The target is a STAS/SEC14 domain-containing protein from Archangiaceae.

Target sequence: MLPDSSITFDDSHWPLRIVRFVGTPSSRQHEHYLETITTSLRRRERYVSVTDLTRVGLPTPEQRQRQVLWLQEHEGLIREVVLGMALVITSPDMRLSVSTVMHFKPLPVPYFVTAQEREAMGWAGARLEEQGLGLCPHEPKAGSGPRVASTSPR

Starting minibinder sequence: NEDEEEYEEQKRQYKLIQKKYEKLKKYPDISKESLEAFKKFLKRIGYLLKRAKNDKELRKRVAMMLFFADDVLEGFDLD

Predicted structure:
Amino acid sequence: MLPDSSITFDDSHWPLRIVRFVGTPSSRQHEHYLETITTSLRRRERYVSVTDLTRVGLPTPEQRQRQVLWLQEHEGLIREVVLGMALVITSPDMRLSVSTVMHFKPLPVPYFVTAQEREAMGWAGARLEEQGLGLCPHEPKAGSGPRVASTSPR
Amino acid sequence: NEDEEEYEEQKRQYKLIQKKYEKLKKYPDISKESLEAFKKFLKRIGYLLKRAKNDKELRKRVAMMLFFADDVLEGFDLD
Repeated sequence: MLPDSSITFDDSHWPLRIVRFVGTPSSRQHEHYLETITTSLRRRERYVSVTDLTRVGLPTPEQRQRQVLWLQEHEGLIREVVLGMALVITSPDMRLSVSTVMHFKPLPVPYFVTAQEREAMGWAGARLEEQGLGLCPHEPKAGSGPRVASTSPR
Repeated sequence: NEDEEEYEEQKRQYKLIQKKYEKLKKYPDISKESLEAFKKFLKRIGYLLKRAKNDKELRKRVAMMLFFADDVLEGFDLD
């Protein structure tokens, strides 16, 4: 049996989160997605997301309304915790659609729309580095010295 | 048939959105850049719609774009 739709999370590179949409989510899949993000927001661990929308289907009007209300409800935590959102969209018509919506309903955090996942990953890495959470500096923890005080508090 | 009914519905939706855009232009505090972006978006929809009567894949793209146009307009009192 082949599922027609899915939403998957890849947190193996945290604080980089990758979310992948395939098809139009079921109501259950969409609610699980929102719950997963809500749980993450409540931990207050800052992160950047890369969201793969290259294979996404059109949401239902009910899903759109639910998403809008959810964003309004969690706007404060999102602004505190989500350092940025990169959206990967290969369809030029879909990119134009998203770009147009953002003129009127901008996301509450920095965002980047691109056709190439590699560009989204680069942008996300730069966002993390700007906030002192870069993927490279795990050595300062092992080296334990004041020399790296200019990086994030971690 | 279903194709013809879908196409005629998309044409009706597009005309409604065009009428709402004319009211949107009069709304206070909307930047010229935002209005121009929506106008460009509408032009693209119209271009695709002219070619969509017998093209199911184009009608899917038009449906997506009409959905987002309606999403934008929903935030304003244009009735």

All structures and outcomes described here were predicted by computer, and none was measured in the laboratory.

The first variant, F41L + E74Y, was predicted to bind more tightly than the starting design. In the binder's second helix, Leu41 touched the same target residues as the larger phenylalanine had: Leu96, Ser97 and Thr100. In the loop after the third helix, Tyr74 gave up the glutamate's salt bridge to target Arg64 and only grazed Arg64 and Gln65. These contacts offered no obvious reason for the gain, and neither change could be credited alone. Both were carried forward in the new running best.

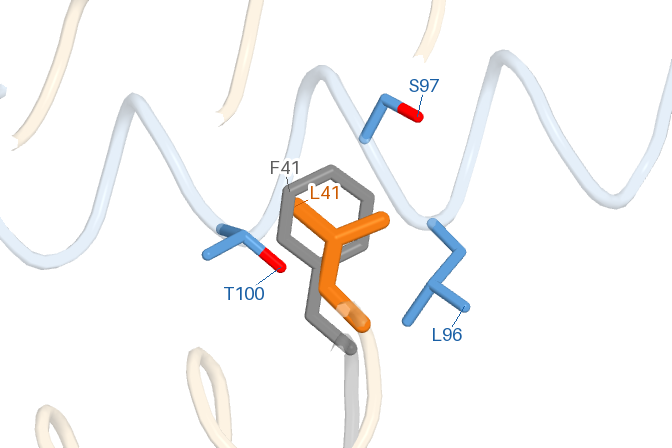
F41L beside target Leu96, Ser97 and Thr100, with the old side chain in gray, the new one in orange and the target's residues in blue. In every panel, a dashed line is a polar contact in that particular model; the text follows the consensus of the predictions, so the two can differ.

D71T, in the binder's third helix, strengthened predicted binding further. Asp71 had formed salt bridges with target Arg64 and Lys105. Threonine lost these, but still lay against Arg64, kept the hydrogen bond from its backbone to Lys105, and newly reached target Val101. Its methyl group probably suited the valine better than a carboxylate, which is costly to shield from water. This variant became the running best.

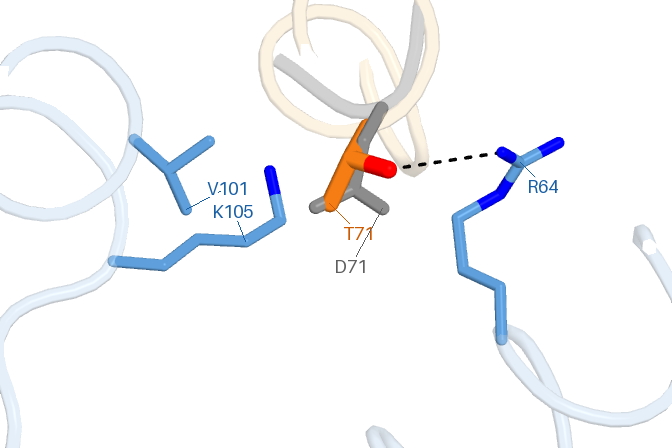
D71T with target Arg64, Val101 and Lys105.

With L41W + T71Q, the modelled interface deteriorated sharply. Binder Trp41 kept the leucine's partners and added a hydrogen bond to target Ser97, but binder Phe68 lost touch with target Ser97 and Val98, suggesting that the bulky ring displaced its neighbors. Binder Gln71 retained Arg64 while losing the Val101 contact and the backbone bond to Lys105. Either change could have done the damage, and both were dropped.

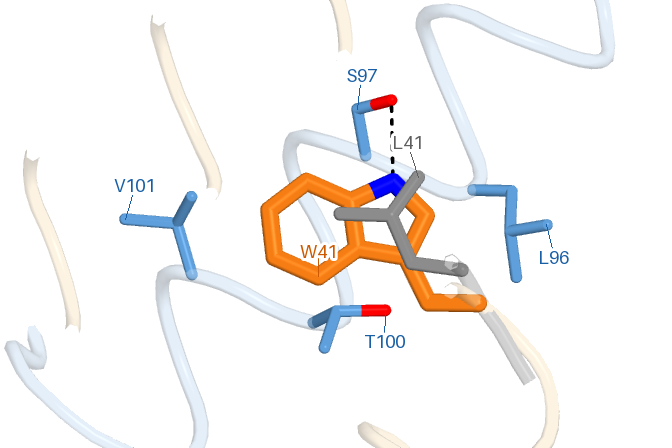
L41W with target Leu96, Ser97, Thr100 and Val101.

A63K + V72Q, both in the binder's third helix, was also predicted to bind far more weakly than the running best. Lys63 made firmer contact with target Leu58 than alanine had. Gln72 stayed against target Thr100, Val101 and Phe104, but lost the valine's backbone hydrogen bond to Lys105. Placing a polar amide in this largely nonpolar patch was a plausible cause, although the lysine could not be cleared. Neither change was kept.

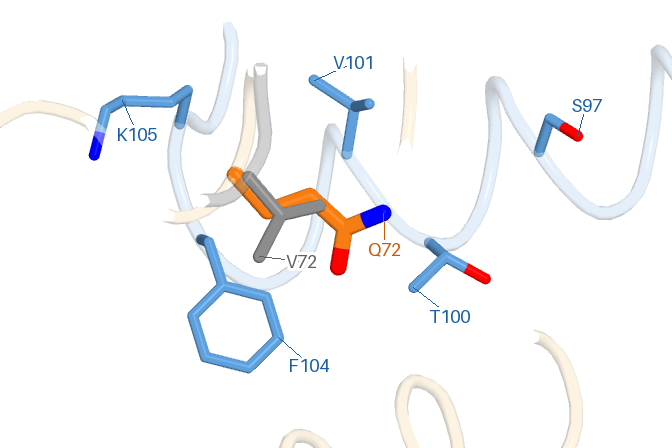
V72Q with target Ser97, Thr100, Val101, Phe104 and Lys105.

K40L left predicted binding essentially unchanged. Lys40, in the binder's second helix, had rested against target Leu96, whereas leucine only brushed it. A more hydrophobic side chain apparently offered little where it could scarcely reach its partner, and the lysine stayed.

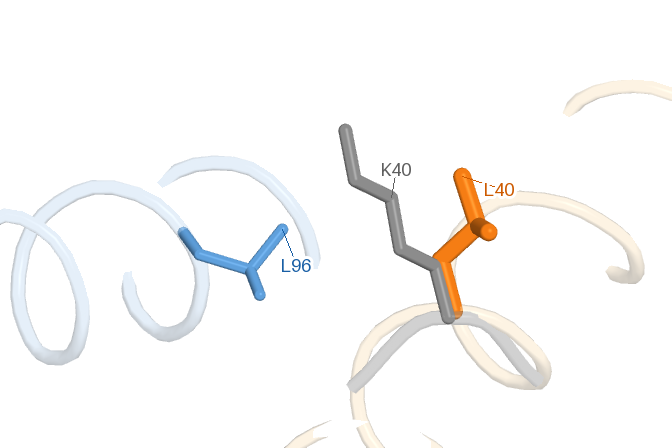
K40L beside target Leu96.

Reversing the charge at the same position, with K40E, was predicted to be harmless but no help. Glutamate likewise made only marginal contact with target Leu96. Together, the two variants suggested that neither the lysine's charge nor its contact mattered much.

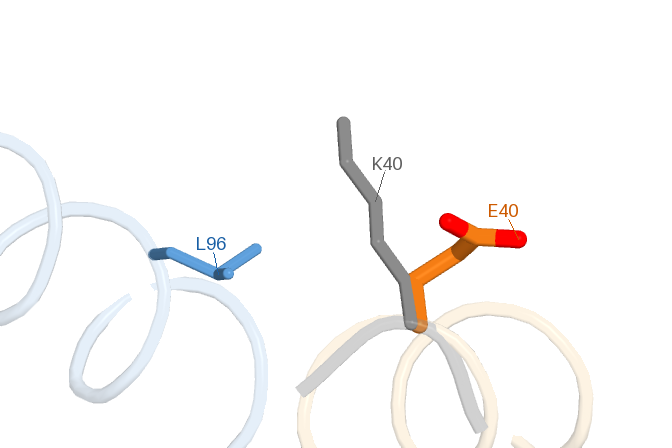
K40E beside target Leu96.

The calculation rated L41F + F67W about level with the running best, which was retained. Restoring binder Phe41 preserved the contacts with target Leu96, Ser97 and Thr100. In the third helix, Trp67 covered target Leu58, Pro59 and Arg64 as phenylalanine had, and traded its backbone bond to Arg64 for hydrogen bonds to the backbone of Pro59 and Thr60. Both sites seemed to accept these rings, unless a gain at one masked a loss at the other.

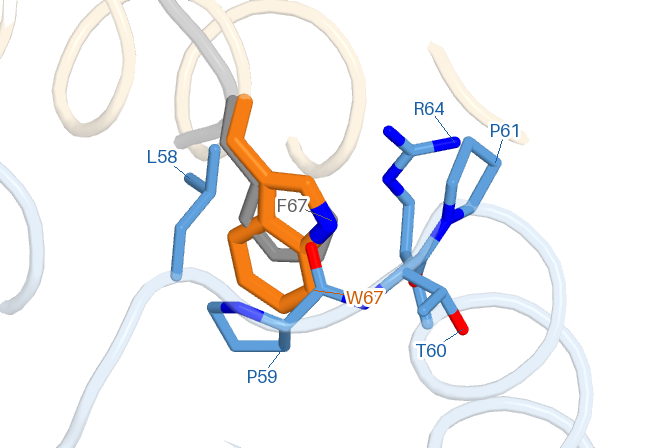
F67W with target Leu58, Pro59, Thr60, Pro61 and Arg64.

For L41W + F67Q, predicted binding was much weaker, and the variant was discarded. Binder Trp41 again formed a hydrogen bond with target Ser97. Binder Gln67 touched target Leu58 and bonded to Arg64, but lost Pro59, as did binder Met64. Tryptophan at 41 had now appeared in two strongly disfavored variants, which made crowding a reasonable suspicion. It was never tried alone, however, and the loss of nonpolar cover over the proline could also have mattered.

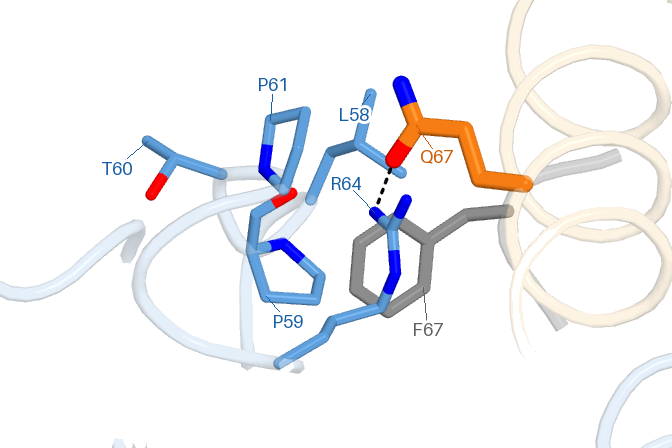
F67Q with target Leu58, Pro59, Thr60, Pro61 and Arg64.

L24M + R44N was disfavored by the calculation and was not carried forward. In the binder's first helix, Met24 met target Phe104 just as leucine had. In the second, Arg44 had lain against target Leu96 and Asp93 and formed a salt bridge with the aspartate; the short, neutral asparagine kept only Leu96. The missing charge pair was the likelier explanation, though the two changes were not separated.

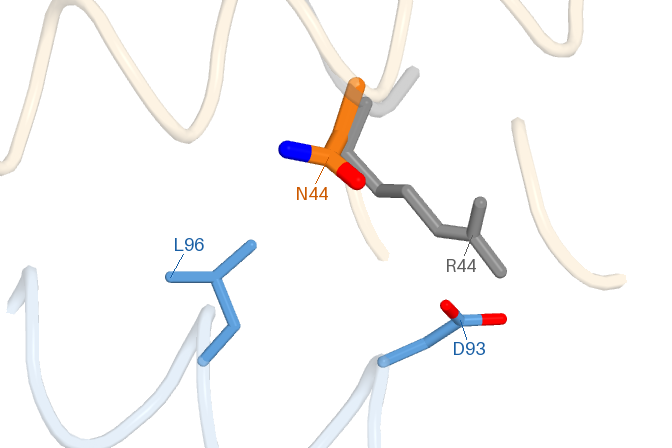
R44N with target Asp93 and Leu96.

M65F, in the binder's third helix, was predicted to be harmful. Methionine had touched target Asp93, and phenylalanine reached Leu96 as well. Meanwhile, binder Arg44 lost its close packing with Asp93, and binder Leu41 lost Ser97. The rigid ring may have disturbed neighbors that the flexible methionine accommodated, so Met65 stayed.

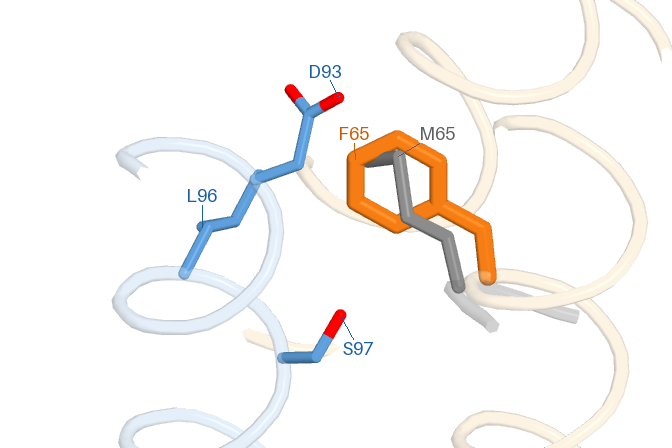
M65F with target Asp93, Leu96 and Ser97.

A37Q + T71W made no appreciable difference to predicted binding and was not adopted. In the binder's second helix, Gln37 kept the alanine's contact with target His103 and added a hydrogen bond to Thr100. Binder Trp71 preserved the threonine's interactions and spread onto target Gln67, Val68 and Lys105, while binder Asp70 lost its salt bridge to Arg64. Position 71 evidently had room for a large residue. Threonine and tryptophan both reached Val101, unlike aspartate and glutamine, which hinted that this contact counted for more than size.

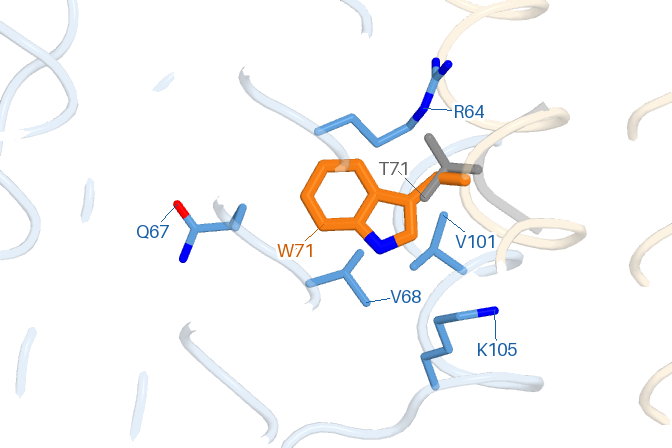
T71W with target Arg64, Gln67, Val68, Val101 and Lys105.

I30F + F68L was predicted to bind about as tightly as the running best, which stood. In the loop before the binder's second helix, Phe30 touched target Phe104 as isoleucine had. In the third helix, the smaller Leu68 lost target Val98 but held Met94, Ser97 and Val101. Both changes preserved hydrophobic character, which may explain why they were tolerated.

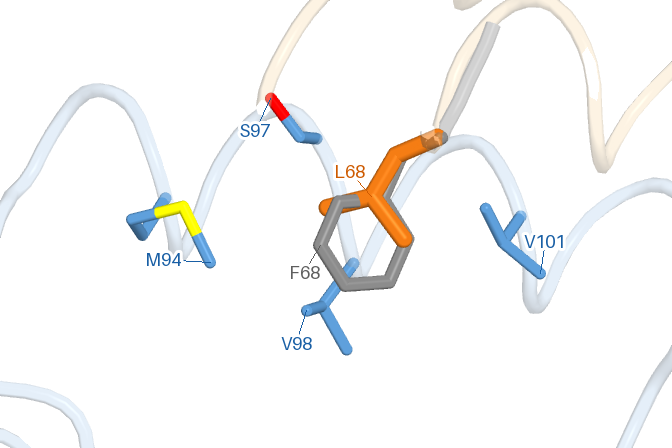
F68L with target Met94, Ser97, Val98 and Val101.

I30E also had a neutral predicted effect and was set aside. Binder Glu30 still lay against target Phe104. That even a charged residue would serve suggested a position at the rim of the interface, where a carboxylate could remain in water.

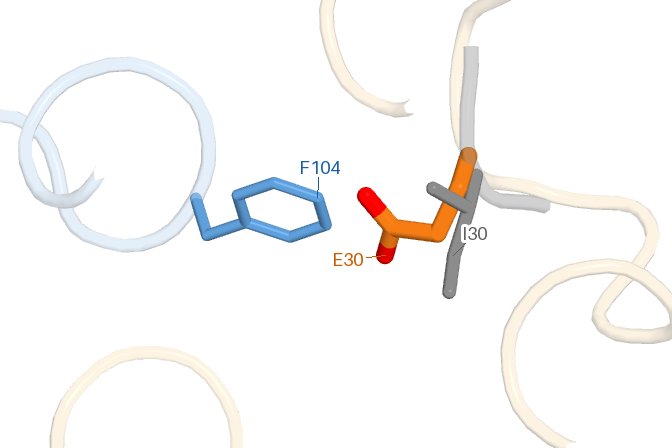
I30E beside target Phe104.

With L16A + A37E, the modelled interface neither improved nor deteriorated. Position 16, in the binder's first helix, had no consistent contact with the target as either residue. Binder Glu37 kept His103, extended to target Ser99 and Thr100, and formed a hydrogen bond with the serine. Such a bond may merely have replaced one with water, and neither change was retained.

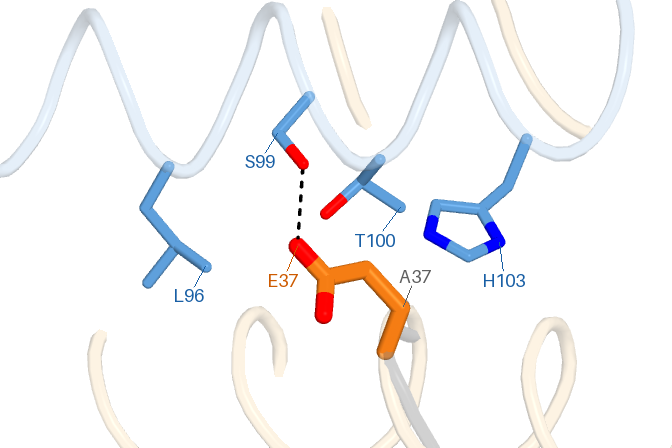
A37E with target Leu96, Ser99, Thr100 and His103.

The calculation was similarly indifferent to A37W. Where binder Ala37 had touched only target His103, tryptophan also covered Leu96, Ser99 and Thr100 and made a hydrogen bond to the histidine. Binder Ser34 exchanged its packing against His103 for a bond to that residue's backbone. The broader contact brought no predicted benefit, for reasons the contacts did not reveal, and alanine remained.

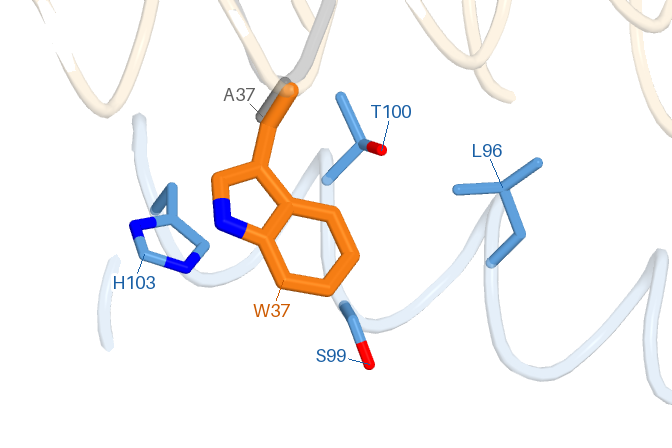
A37W with target Leu96, Ser99, Thr100 and His103.

L35R, in the binder's second helix, was predicted to be harmless, but did not displace the running best. Leucine and arginine alike hardly reached target Phe104, so the new charge probably lay outside the binding surface.

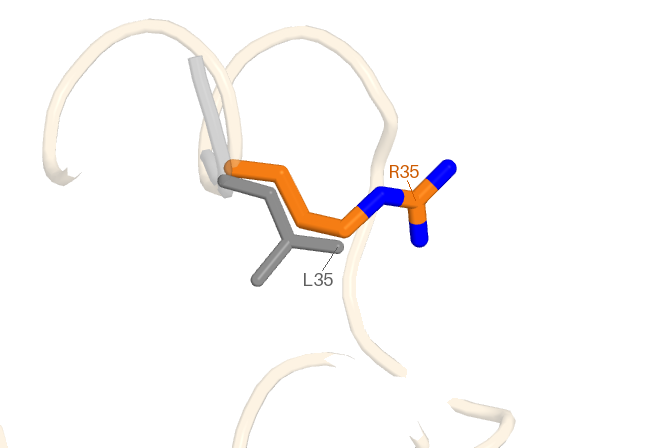
L35R, with no target residue close enough to be drawn.

Predicted binding held steady with K40Q + F67L, and the running best was unchanged. Binder Gln40 only skimmed target Leu96, like the earlier replacements there. Binder Leu67 lost target Leu58 and the backbone bond to Arg64, but stayed against Pro59 and Arg64, while binder Ala63 closed in on Leu58. An aromatic ring thus seemed dispensable at 67, perhaps provided that a nonpolar side chain still covered the proline.

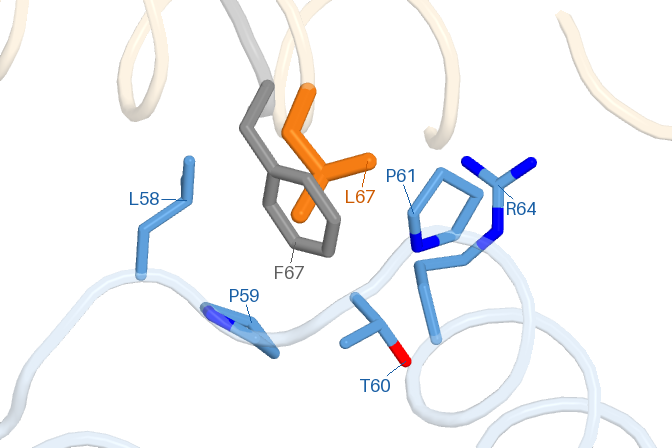
F67L with target Leu58, Pro59, Thr60, Pro61 and Arg64.

L24F + D70G was neither favored nor disfavored, and was not kept. Binder Phe24 maintained the contact with target Phe104, although binder Phe76 lost its own. In the third helix, glycine removed the salt bridge from Asp70 to target Arg64 and left almost no contact. That charge pair appeared to contribute little, unless the new phenylalanine made up for it.

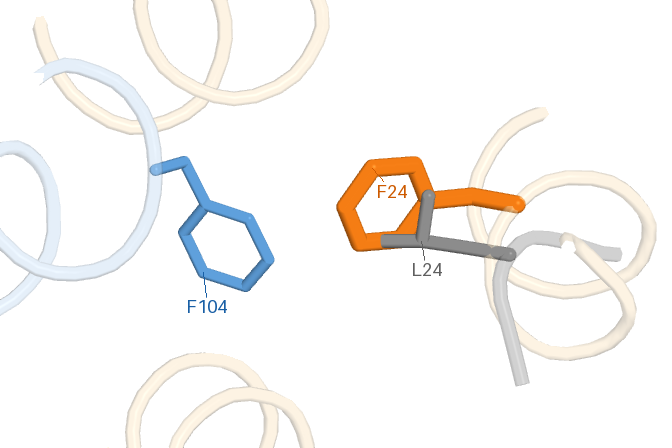
L24F beside target Phe104.

The best design overall carried F41L + E74Y + D71T. It was predicted to bind far more tightly than the starting design, and its interface was modelled with confidence.

Final minibinder sequence: NEDEEEYEEQKRQYKLIQKKYEKLKKYPDISKESLEAFKKLLKRIGYLLKRAKNDKELRKRVAMMLFFADTVLYGFDLD

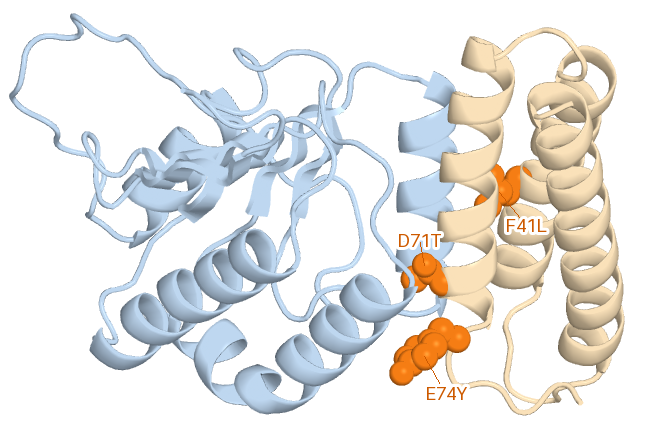
The whole final complex, with the target in pale blue, the binder in pale orange and the side chains that differ from the start as orange spheres.

Taken together, the predictions favored a binder that laid moderately sized nonpolar side chains along the target helix running from Asp93 to Phe104. Binder positions 41, 68 and 72 formed the center, with leucine or phenylalanine at the first two and valine at the third, while Leu24, Phe38 and Phe76 surrounded target Phe104. Binder Met64 and a hydrophobic residue at 67, whether phenylalanine, tryptophan or leucine, covered the target loop around Leu58 and Pro59. At 71, threonine was favored over aspartate, probably for its contact with target Val101. Tyr74, gained together with Leu41, finally lay against target Gln65, Val68 and Lys105.

Among the charge pairs, the predictions best supported keeping binder Arg44 opposite target Asp93, which binder Arg61 also engaged; salt bridges to target Arg64 appeared expendable. They disfavored phenylalanine at binder position 65 and, with less certainty because these changes came in pairs, tryptophan at 41, lysine at 63, asparagine at 44 and glutamine at 67, 71 or 72. Positions 30, 35, 37 and 40 accepted very different side chains without predicted gain, so the calculation favored a well-fitted nonpolar center over extra contacts at the rim.